# Design review: a minibinder for an actinomycete acetyltransferase

The target is an acetyltransferase from Actinomycetes, or possibly one domain of it. Its site combines an arginine-bearing helix, short stretches of strand and several loops containing prolines and acidic residues.

Target sequence: MPTTERLTLRPWEPADRDRAFDLYSRWEVARWLGAEPRALAEPAEADDLIARFGSRCTPDGRYGVWAVEVRETGVIAGTLLLIPIPDGAGEIEIGWHFHPDSWGHGYATEAATAIRDRAFADGLTELYALVRPDNTRSAAVCHRLGMTPLGRTDRWYGTELEAFRLGR

Starting binder, 87 residues: MSKLSAEEVKAKIARVFASGGGLLDDEKVQAAINLLAEHASDLSPEKREEVRKRAVRRLSNALWHVEPLDDEFIDRLYRESVEPVRR

Folding the sequences together gives this model.
């Protein structure tokens, strides 16, 4: 799995339950996820979520939903994902969910840059990011990655999203 | 020719959801969408696309928010994706 100057990306693990719950039980994070957002209510739901993340990781490591760990502290700052869009025609989505205690450090951009670079080195020719309207924090990351805004679309996920694209 | 009835399509979706360990994944999402599209094959292309969008909205939300894949979920999926379009 990739490492960066400060970060190690790795699969989420069962031992990460408490941090996953802390991350995804916060409305500041959960409000941006899915067409009908819901914050986790109970720690046991984090076990289920980690299992779901693991099922999205391919055996060859090319695609997945990964924990972003800060090496110096051992703290998981958030999630970085690279997955096929479920209702797409082969389009690949890059995305991120970061804990509020880890905002303002450039971690999302750093992690996403590493995954972008690896994905293109692996032969991928384009990436998409799909962001809920008004999610200015994620849109800013898209811009720092050099992604082109495509505007609002309902092409994917059955809901209106801001789409961004990066070609190799 | 013949298309799936409402009860036939729900039964097929239930079998898809029960397969392979029971967790919702991208393949199960696509299979459920395809079954609903087959059920809606009598509708115009525009209405079939609306069924697809409604179905993927519910199914993709369940990928992020783990839910039981029981008969109640399947009934809700059908009610939200097909019934408004056939109204």
């Amino acid at each position: 799995m990739p490492t960066t100057e400060r970060l190690t990306l790795r699969p989420w693990e069962p031992a990460d339950r408490d941090r996953a719950f802390d991350l995804y039980s916060r409305w500041e994070v959960a409000r941006w996820l899915g067409a009908e957002p819901r914050a986790l209510a109970e720690p046991a739901e984090a076990d289920d979520l980690i299992a779901r993340f693991g099922s999205r990781c391919t055996p060859d490591g090319r695609y997945g939903v990964w924990a972003v760990e800060v090496r110096e502290t051992g703290v998981i700052a958030g999630t970085l994902l690279l997955i096929p869009i479920p209702d797409g025609a082969g389009e690949i989505e890059i995305g991120w969910h970061f804990h509020p205690d880890s905002w303002g450090h450039g971690y999302a951009t750093e992690a996403a840059t590493a995954i972008r670079d690896r994905a293109f080195a692996d032969g991928l020719t384009e990436l998409y990011a799909l962001v809920r309207p008004d999610n200015t924090r994620s849109a800013a990351v898209c811009h720092r990655l050099g992604m082109t805004p495509l505007g609002r679309t309902d092409r994917w996920y059955g809901t209106e999203l801001e789409a961004f694209r990066l070609g190799r | 020719m013949s298309k799936l009835s409402a009860e036939e399509v729900k039964a097929k979706i239930a079998r898809v959801f029960a397969s392979g360990g029971g967790l919702l994944d991208d393949e199960k999402v696509q299979a459920a969408i395809n079954l609903l599209a087959e059920h809606a094959s009598d509708l115009s292309p525009e209405k079939r696309e609306e069924v697809r969008k409604r179905a993927v909205r519910r199914l993709s939300n369940a990928l992020w928010h783990v839910e039981p894949l029981d008969d109640e979920f399947i009934d809700r999926l059908y009610r939200e994706s097909v019934e408004p379009v056939r109204r």

Every structure described here, like every gain, loss or tie, is a computational estimate rather than a measurement. Each step mutates the incumbent, the best design so far, and only improvements carry forward.

## 1. Trp64→Ser

Trp64, on binder helix 3, rests against target Phe53, Leu81 and His97. The Trp64→Ser mutation compromises predicted affinity. Serine only grazes target Leu49, and probably leaves empty a hydrophobic space that the indole fills.

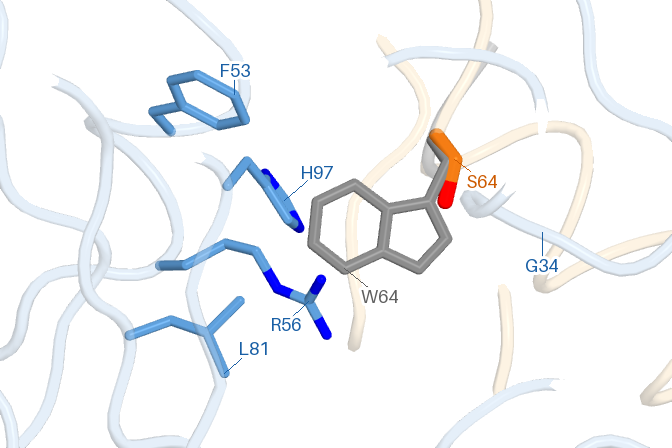
Trp64→Ser, with the old side chain gray, the new one orange and target residues, including Phe53, Leu81 and His97, blue. These views use one predicted model apiece and draw its polar contacts as dashes; the text counts only contacts that most of the models share.

## 2. Asp26→Gln

Asp26, on binder helix 2, forms a salt bridge with target Arg56. With glutamine here, binding is expected to be essentially untouched. Gln26 lies against target Pro86, and binder Val66 picks up target Leu49, which may offset the lost charge pair.

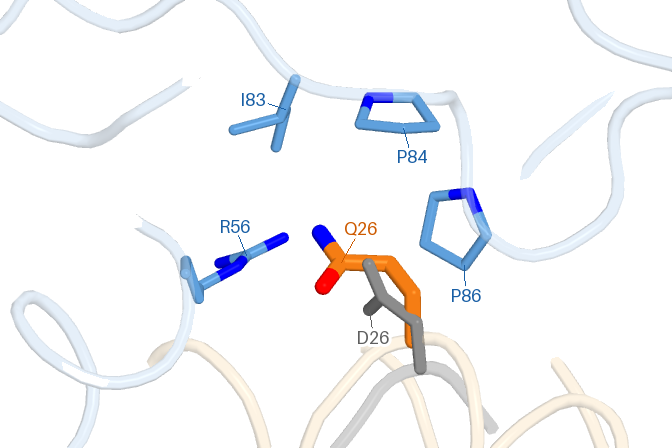
Asp26→Gln beside target Arg56, Pro84 and Pro86.

## 3. Asp26→Tyr

The same aspartate, still paired with target Arg56, becomes tyrosine. This variant is a stronger predicted binder and becomes the incumbent. Tyr26 packs against target Pro84, while binder Val29 and Gln30 reach target Pro86, Gln30 hydrogen-bonding to its backbone. Aromatic rings sit well against prolines, which plausibly settles helix 2 on this patch.

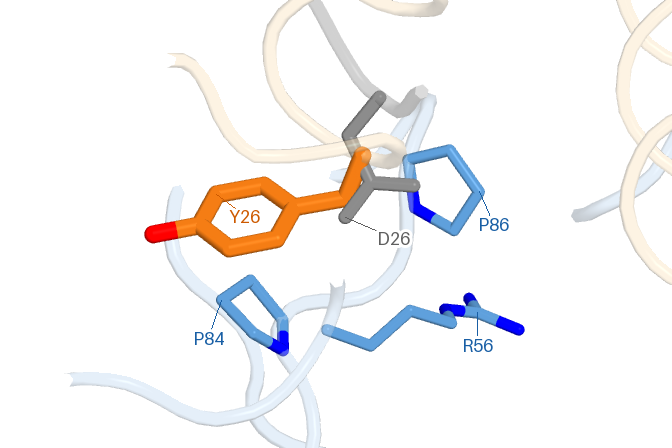
Asp26→Tyr with target Arg56, Pro84 and Pro86.

## 4. Leu63→Gln

Leu63, on binder helix 3, only brushes target Arg52. As I read the prediction, Leu63→Gln is a loss for binding. Gln63 hydrogen-bonds to target Arg56 and binder Leu24 and Asp25 reach target Ser55, but binder Arg57 leaves target Gly158. The new bonds may not repay the cost of taking an amide out of water.

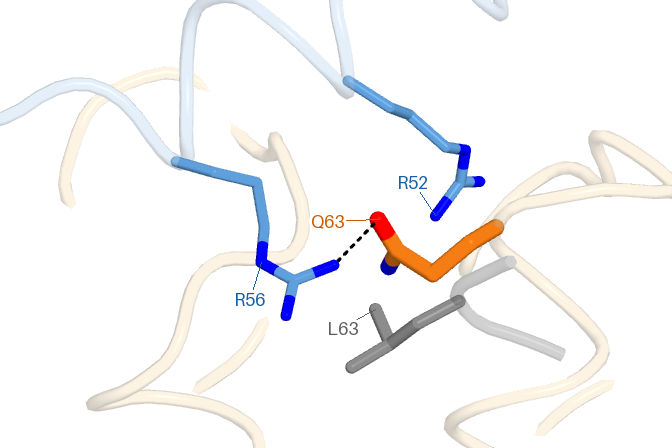
Leu63→Gln beside target Arg52 and Arg56.

## 5. Arg57→Glu

Arg57, on binder helix 3, lies against target Ala35 and Gly158 and forms a salt bridge with Glu36. After Arg57→Glu, the binder is predicted to hold on far more loosely than the incumbent. The variant cannot be placed reliably, so its contacts are unknown. Repulsion from target Glu36 is a likely cause.

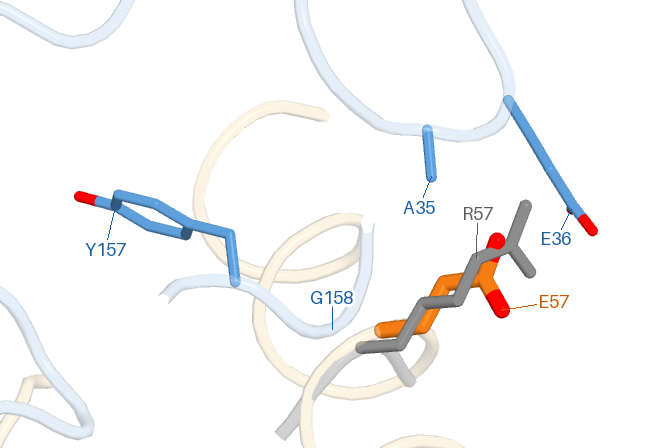
Arg57→Glu with target Ala35, Glu36 and Gly158.

## 6. Lys53→Phe

Lys53, on binder helix 3, pairs with target Asp154 and touches Gly158. With phenylalanine in place, the target is engaged about as well in the model, and lysine stays. The ring contacts both residues; binder Arg57 gains a hydrogen bond to the target's Gly158 backbone, while binder Trp64 loses target Phe53. This salt bridge appears replaceable by packing.

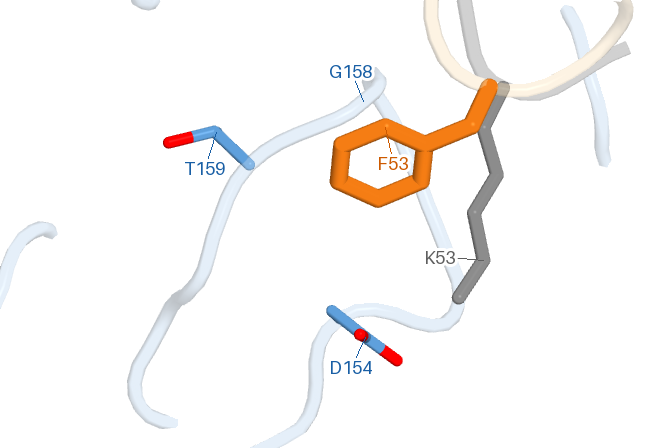
Lys53→Phe near target Asp154 and Gly158.

## 7. Ser60→Asn/His65→Asn

On binder helix 3, Ser60 touches target Tyr157, while His65 hydrogen-bonds to the target backbone at Leu33 and Glu36 and rests on Pro37 and Arg38. The double mutation boosts predicted affinity and is carried forward.

Asn60 keeps the Tyr157 contact. Asn65 bonds to the target backbone at Glu36 and Arg38, and its own backbone also bonds to Arg38. Binder Leu24 and Asp25 settle against target Ser55, Asp25 adding a bond between backbones. A compact amide may suit the target loop, but neither mutation can be credited alone.

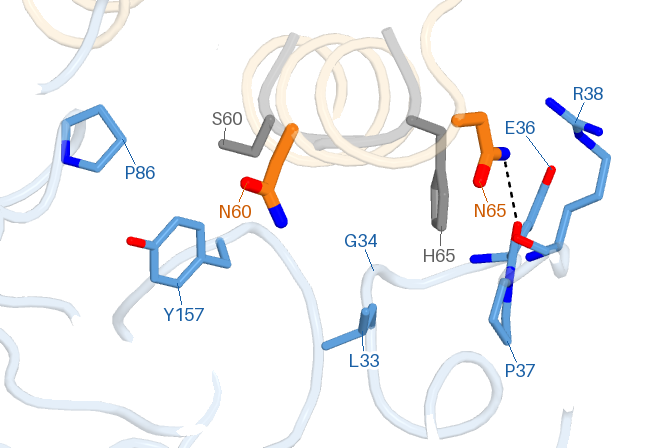
Ser60→Asn/His65→Asn with target Leu33, Glu36, Arg38 and Tyr157.

## 8. Asp25→Ser

Asp25, on binder helix 2, shares a backbone hydrogen bond with target Ser55 and packs against Ser55 and Arg56. With serine here, binding is expected to be severely compromised. Ser25 hardly reaches Ser55, and the bond is gone. Despite new contacts elsewhere, binder Leu24, Lys53 and Leu63 all lose packing. Serine may be too small to support this edge of the interface.

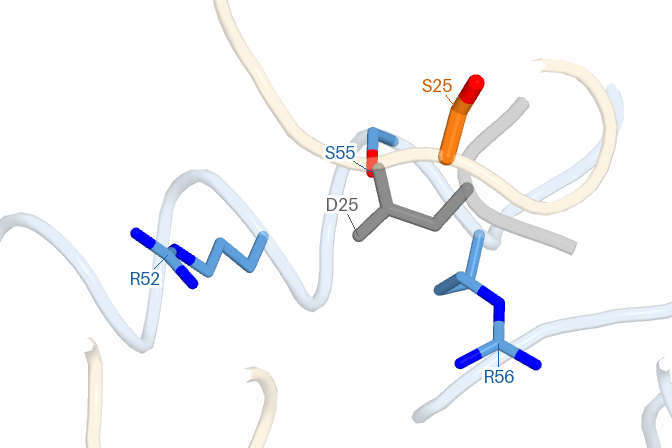
Asp25→Ser beside target Arg52, Ser55 and Arg56.

## 9. Glu67→Asp

Glu67, in the loop after binder helix 3, hydrogen-bonds through its backbone to target Arg52. The aspartate variant is a far weaker predicted binder. Asp67 keeps that bond and adds a salt bridge with target Arg38. Among other shifts, binder Leu24 loses its packing and Asp25 its backbone bond at target Ser55, and binder Val29 leaves target Pro86. The shorter side chain may shift the binder at helix 2's expense.

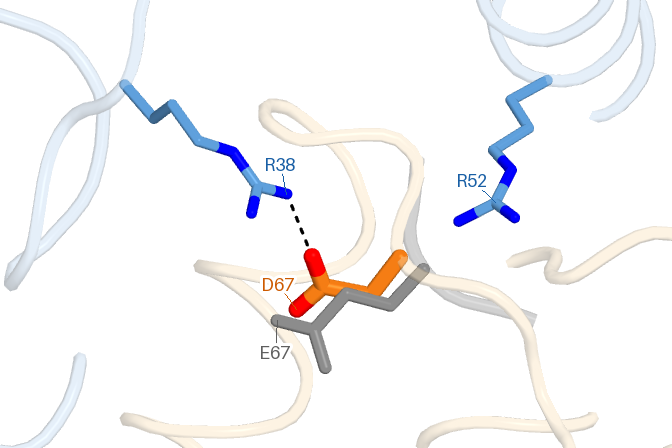
Glu67→Asp with target Arg38 and Arg52.

## 10. Asn65→Tyr/Leu69→Trp

Binder Asn65 bonds to the target backbone at Glu36 and Arg38, while Leu69, in the following binder loop, skims target Arg52. I read the computed result as a large loss for binding. Tyr65 bonds to the target backbone at Leu33 and Arg38 and packs along that loop, Trp69 leans on target Arg52, and binder Trp64 loses target Leu33. New salt bridges form elsewhere, so the contacts do not readily explain the loss, and neither mutation is isolated.

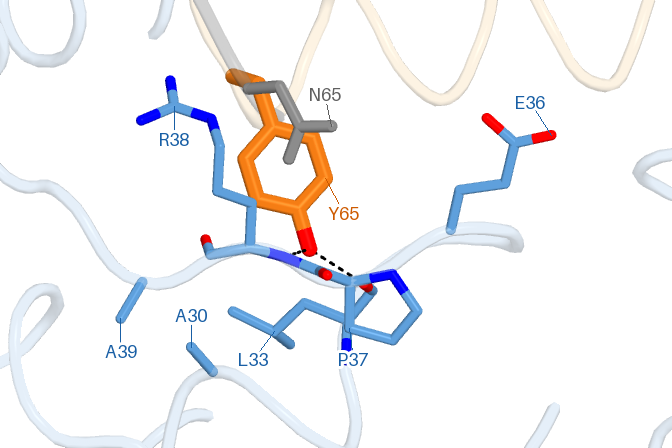
Asn65→Tyr beside target Leu33, Glu36, Pro37 and Arg38.

## 11. Gly22→Asn

Gly22, in the loop before binder helix 2, has no lasting target contact. After Gly22→Asn, the modelled binder holds on about as tightly as the incumbent, which stays. Asparagine finds no steady partner either, probably because it lies outside the interface.

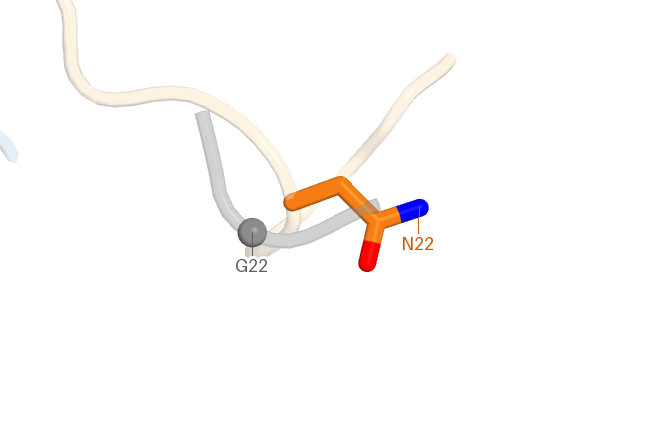
Gly22→Asn, with no target residue near enough to draw.

## 12. Asp25→Trp

Binder Asp25 still lies against target Ser55 and Arg56, sharing a backbone bond with Ser55. With tryptophan in place, the target is predicted to be engaged better, making this the incumbent. Trp25 keeps the bond and rests on Arg56. Binder Trp64 gains target Tyr24 and binder Val66 gains target Arg52, though binder Leu24 leaves Ser55. Taken with the serine result, this suggests that packing and the backbone bond matter more here than negative charge.

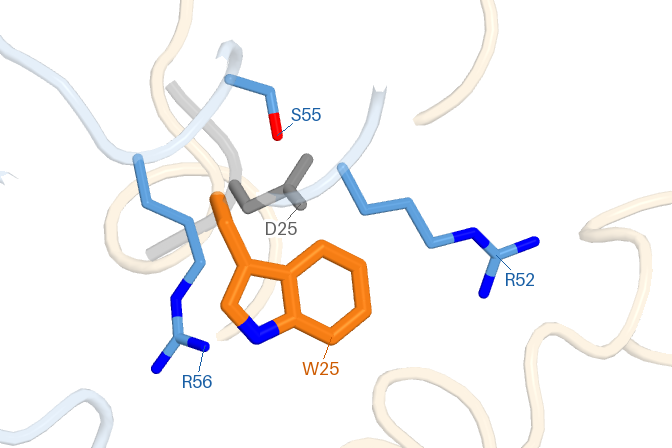
Asp25→Trp with target Arg52, Ser55 and Arg56.

## 13. Ile33→Phe/Asn60→Gln

Ile33, on binder helix 2, touches target Asp87, and binder Asn60 touches target Tyr157. The double mutation compromises predicted affinity. Both replacements keep those partners; binder Leu24 gains target Thr58, but binder Val66 loses target Arg52. Either larger side chain could be disturbing the fit.

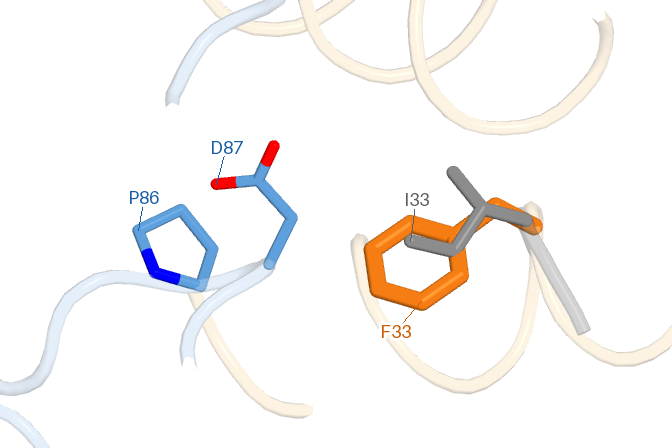
Ile33→Phe beside target Pro86 and Asp87.

## 14. Asn60→Asp/Leu63→Asp

Binder Asn60 meets target Tyr157, and binder Leu63 now packs against target Arg52 and Arg56. With two aspartates, binding is expected to be badly compromised. No dependable bound arrangement emerges. Partly burying carboxylates may cost more than nearby arginines return, though each mutation's share is unknown.

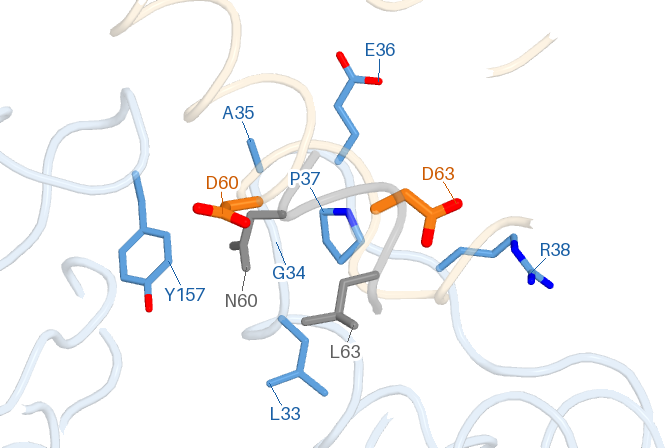
Asn60→Asp/Leu63→Asp laid onto the earlier design's pose, with target Leu33 through Arg38 and Tyr157.

## 15. Leu63→Ala

Binder Leu63, against target Arg52 and Arg56, is trimmed to alanine. The variant is computed to be about equally effective, and leucine stays. Ala63 only grazes those arginines and target Leu49. Binder Gln30 and Val66 gain contacts, while binder Arg57 loses its salt bridge with target Glu36. Given the glutamine and aspartate variants, nonpolar character seems more important here than size.

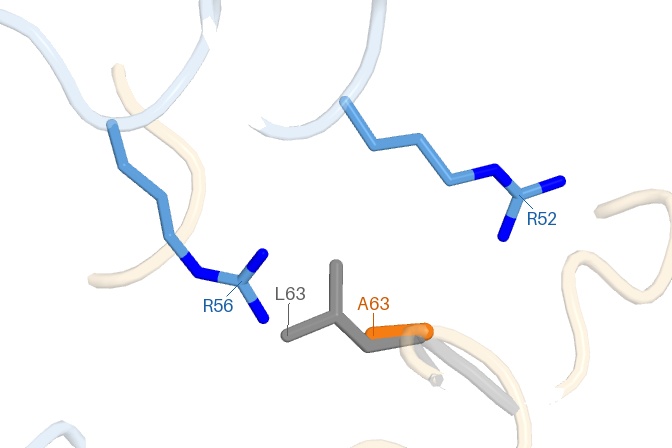
Leu63→Ala near target Arg52 and Arg56.

## 16. Val56→Arg

Val56, on binder helix 3, sits against target Asp87 and Tyr157. As I see it, Val56→Arg is a predicted loss for binding. The arginine keeps both contacts, adding a salt bridge with Asp87 and a hydrogen bond to the target's Arg155 backbone. However, binder Tyr26 and Gln30 lose contacts with target Pro86, and binder Lys53 with target Gly158. The long side chain may displace its neighbors.

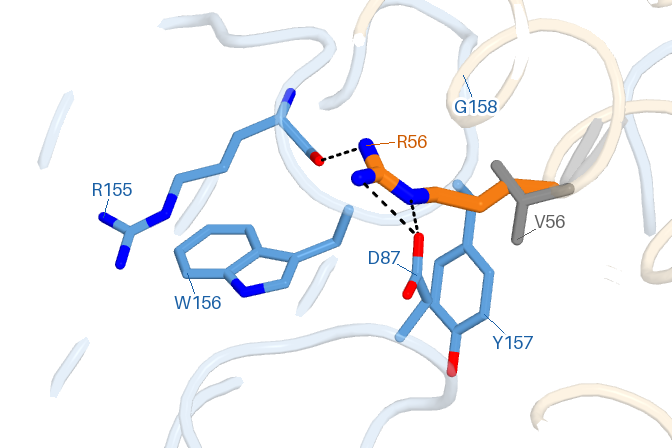
Val56→Arg with target Asp87, Arg155 and Tyr157.

## 17. Tyr26→Phe

Binder Tyr26 lies across target Pro84 and Pro86. After Tyr26→Phe, the binder is predicted to hold on about as tightly, so tyrosine stays. Phe26 covers both prolines, and binder Leu24 gains target Thr58. The ring appears to do the work, with the hydroxyl dispensable.

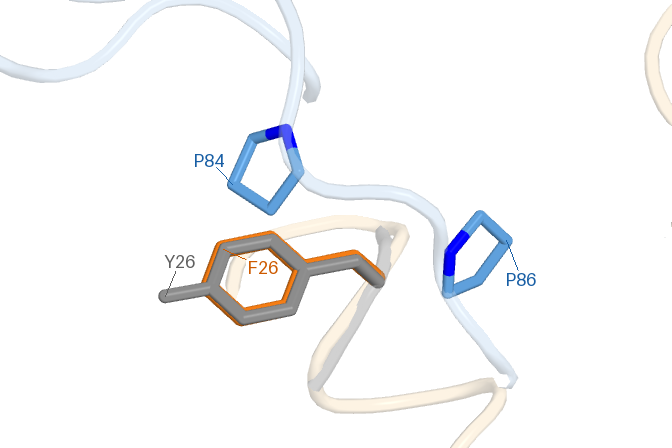
Tyr26→Phe beside target Pro84 and Pro86.

## What the target wants

The best design carries Asp25→Trp/Asp26→Tyr/Ser60→Asn/His65→Asn. Its predicted binding is far better than the starting design's, and its interface is modelled with confidence.

Final sequence: MSKLSAEEVKAKIARVFASGGGLLWYEKVQAAINLLAEHASDLSPEKREEVRKRAVRRLNNALWNVEPLDDEFIDRLYRESVEPVRR

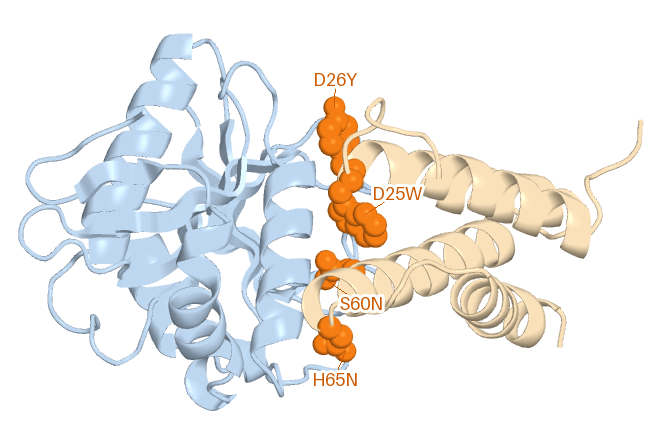
The whole final complex, target pale blue and binder pale orange, with side chains that differ from the start as orange spheres.

On binder helix 2, the predictions favor an aromatic ring at 26 against target Pro84 and Pro86, and tryptophan at 25 resting on target Arg56 with its backbone bonded to Ser55. On helix 3, they favor Trp64 in the hydrophobic patch, Arg57 near target Glu36, a compact valine at 56 and a nonpolar residue at 63. Asparagines at 60 and 65 are supported as a pair, with binder Asn61 and Asn65 bonding to the target's loop backbone. Binder positions 22 and 53 tolerate the replacements tried.

The predictions disfavor serine at binder position 25 or 64, charge reversal at 57, paired acids at 60 and 63, and shortening Glu67. They also disfavor the bulkier pairs tried at 33/60 and 65/69. Several variants gain a salt bridge or hydrogen bond yet fare worse, so any new polar contact should be weighed against the packing lost around it.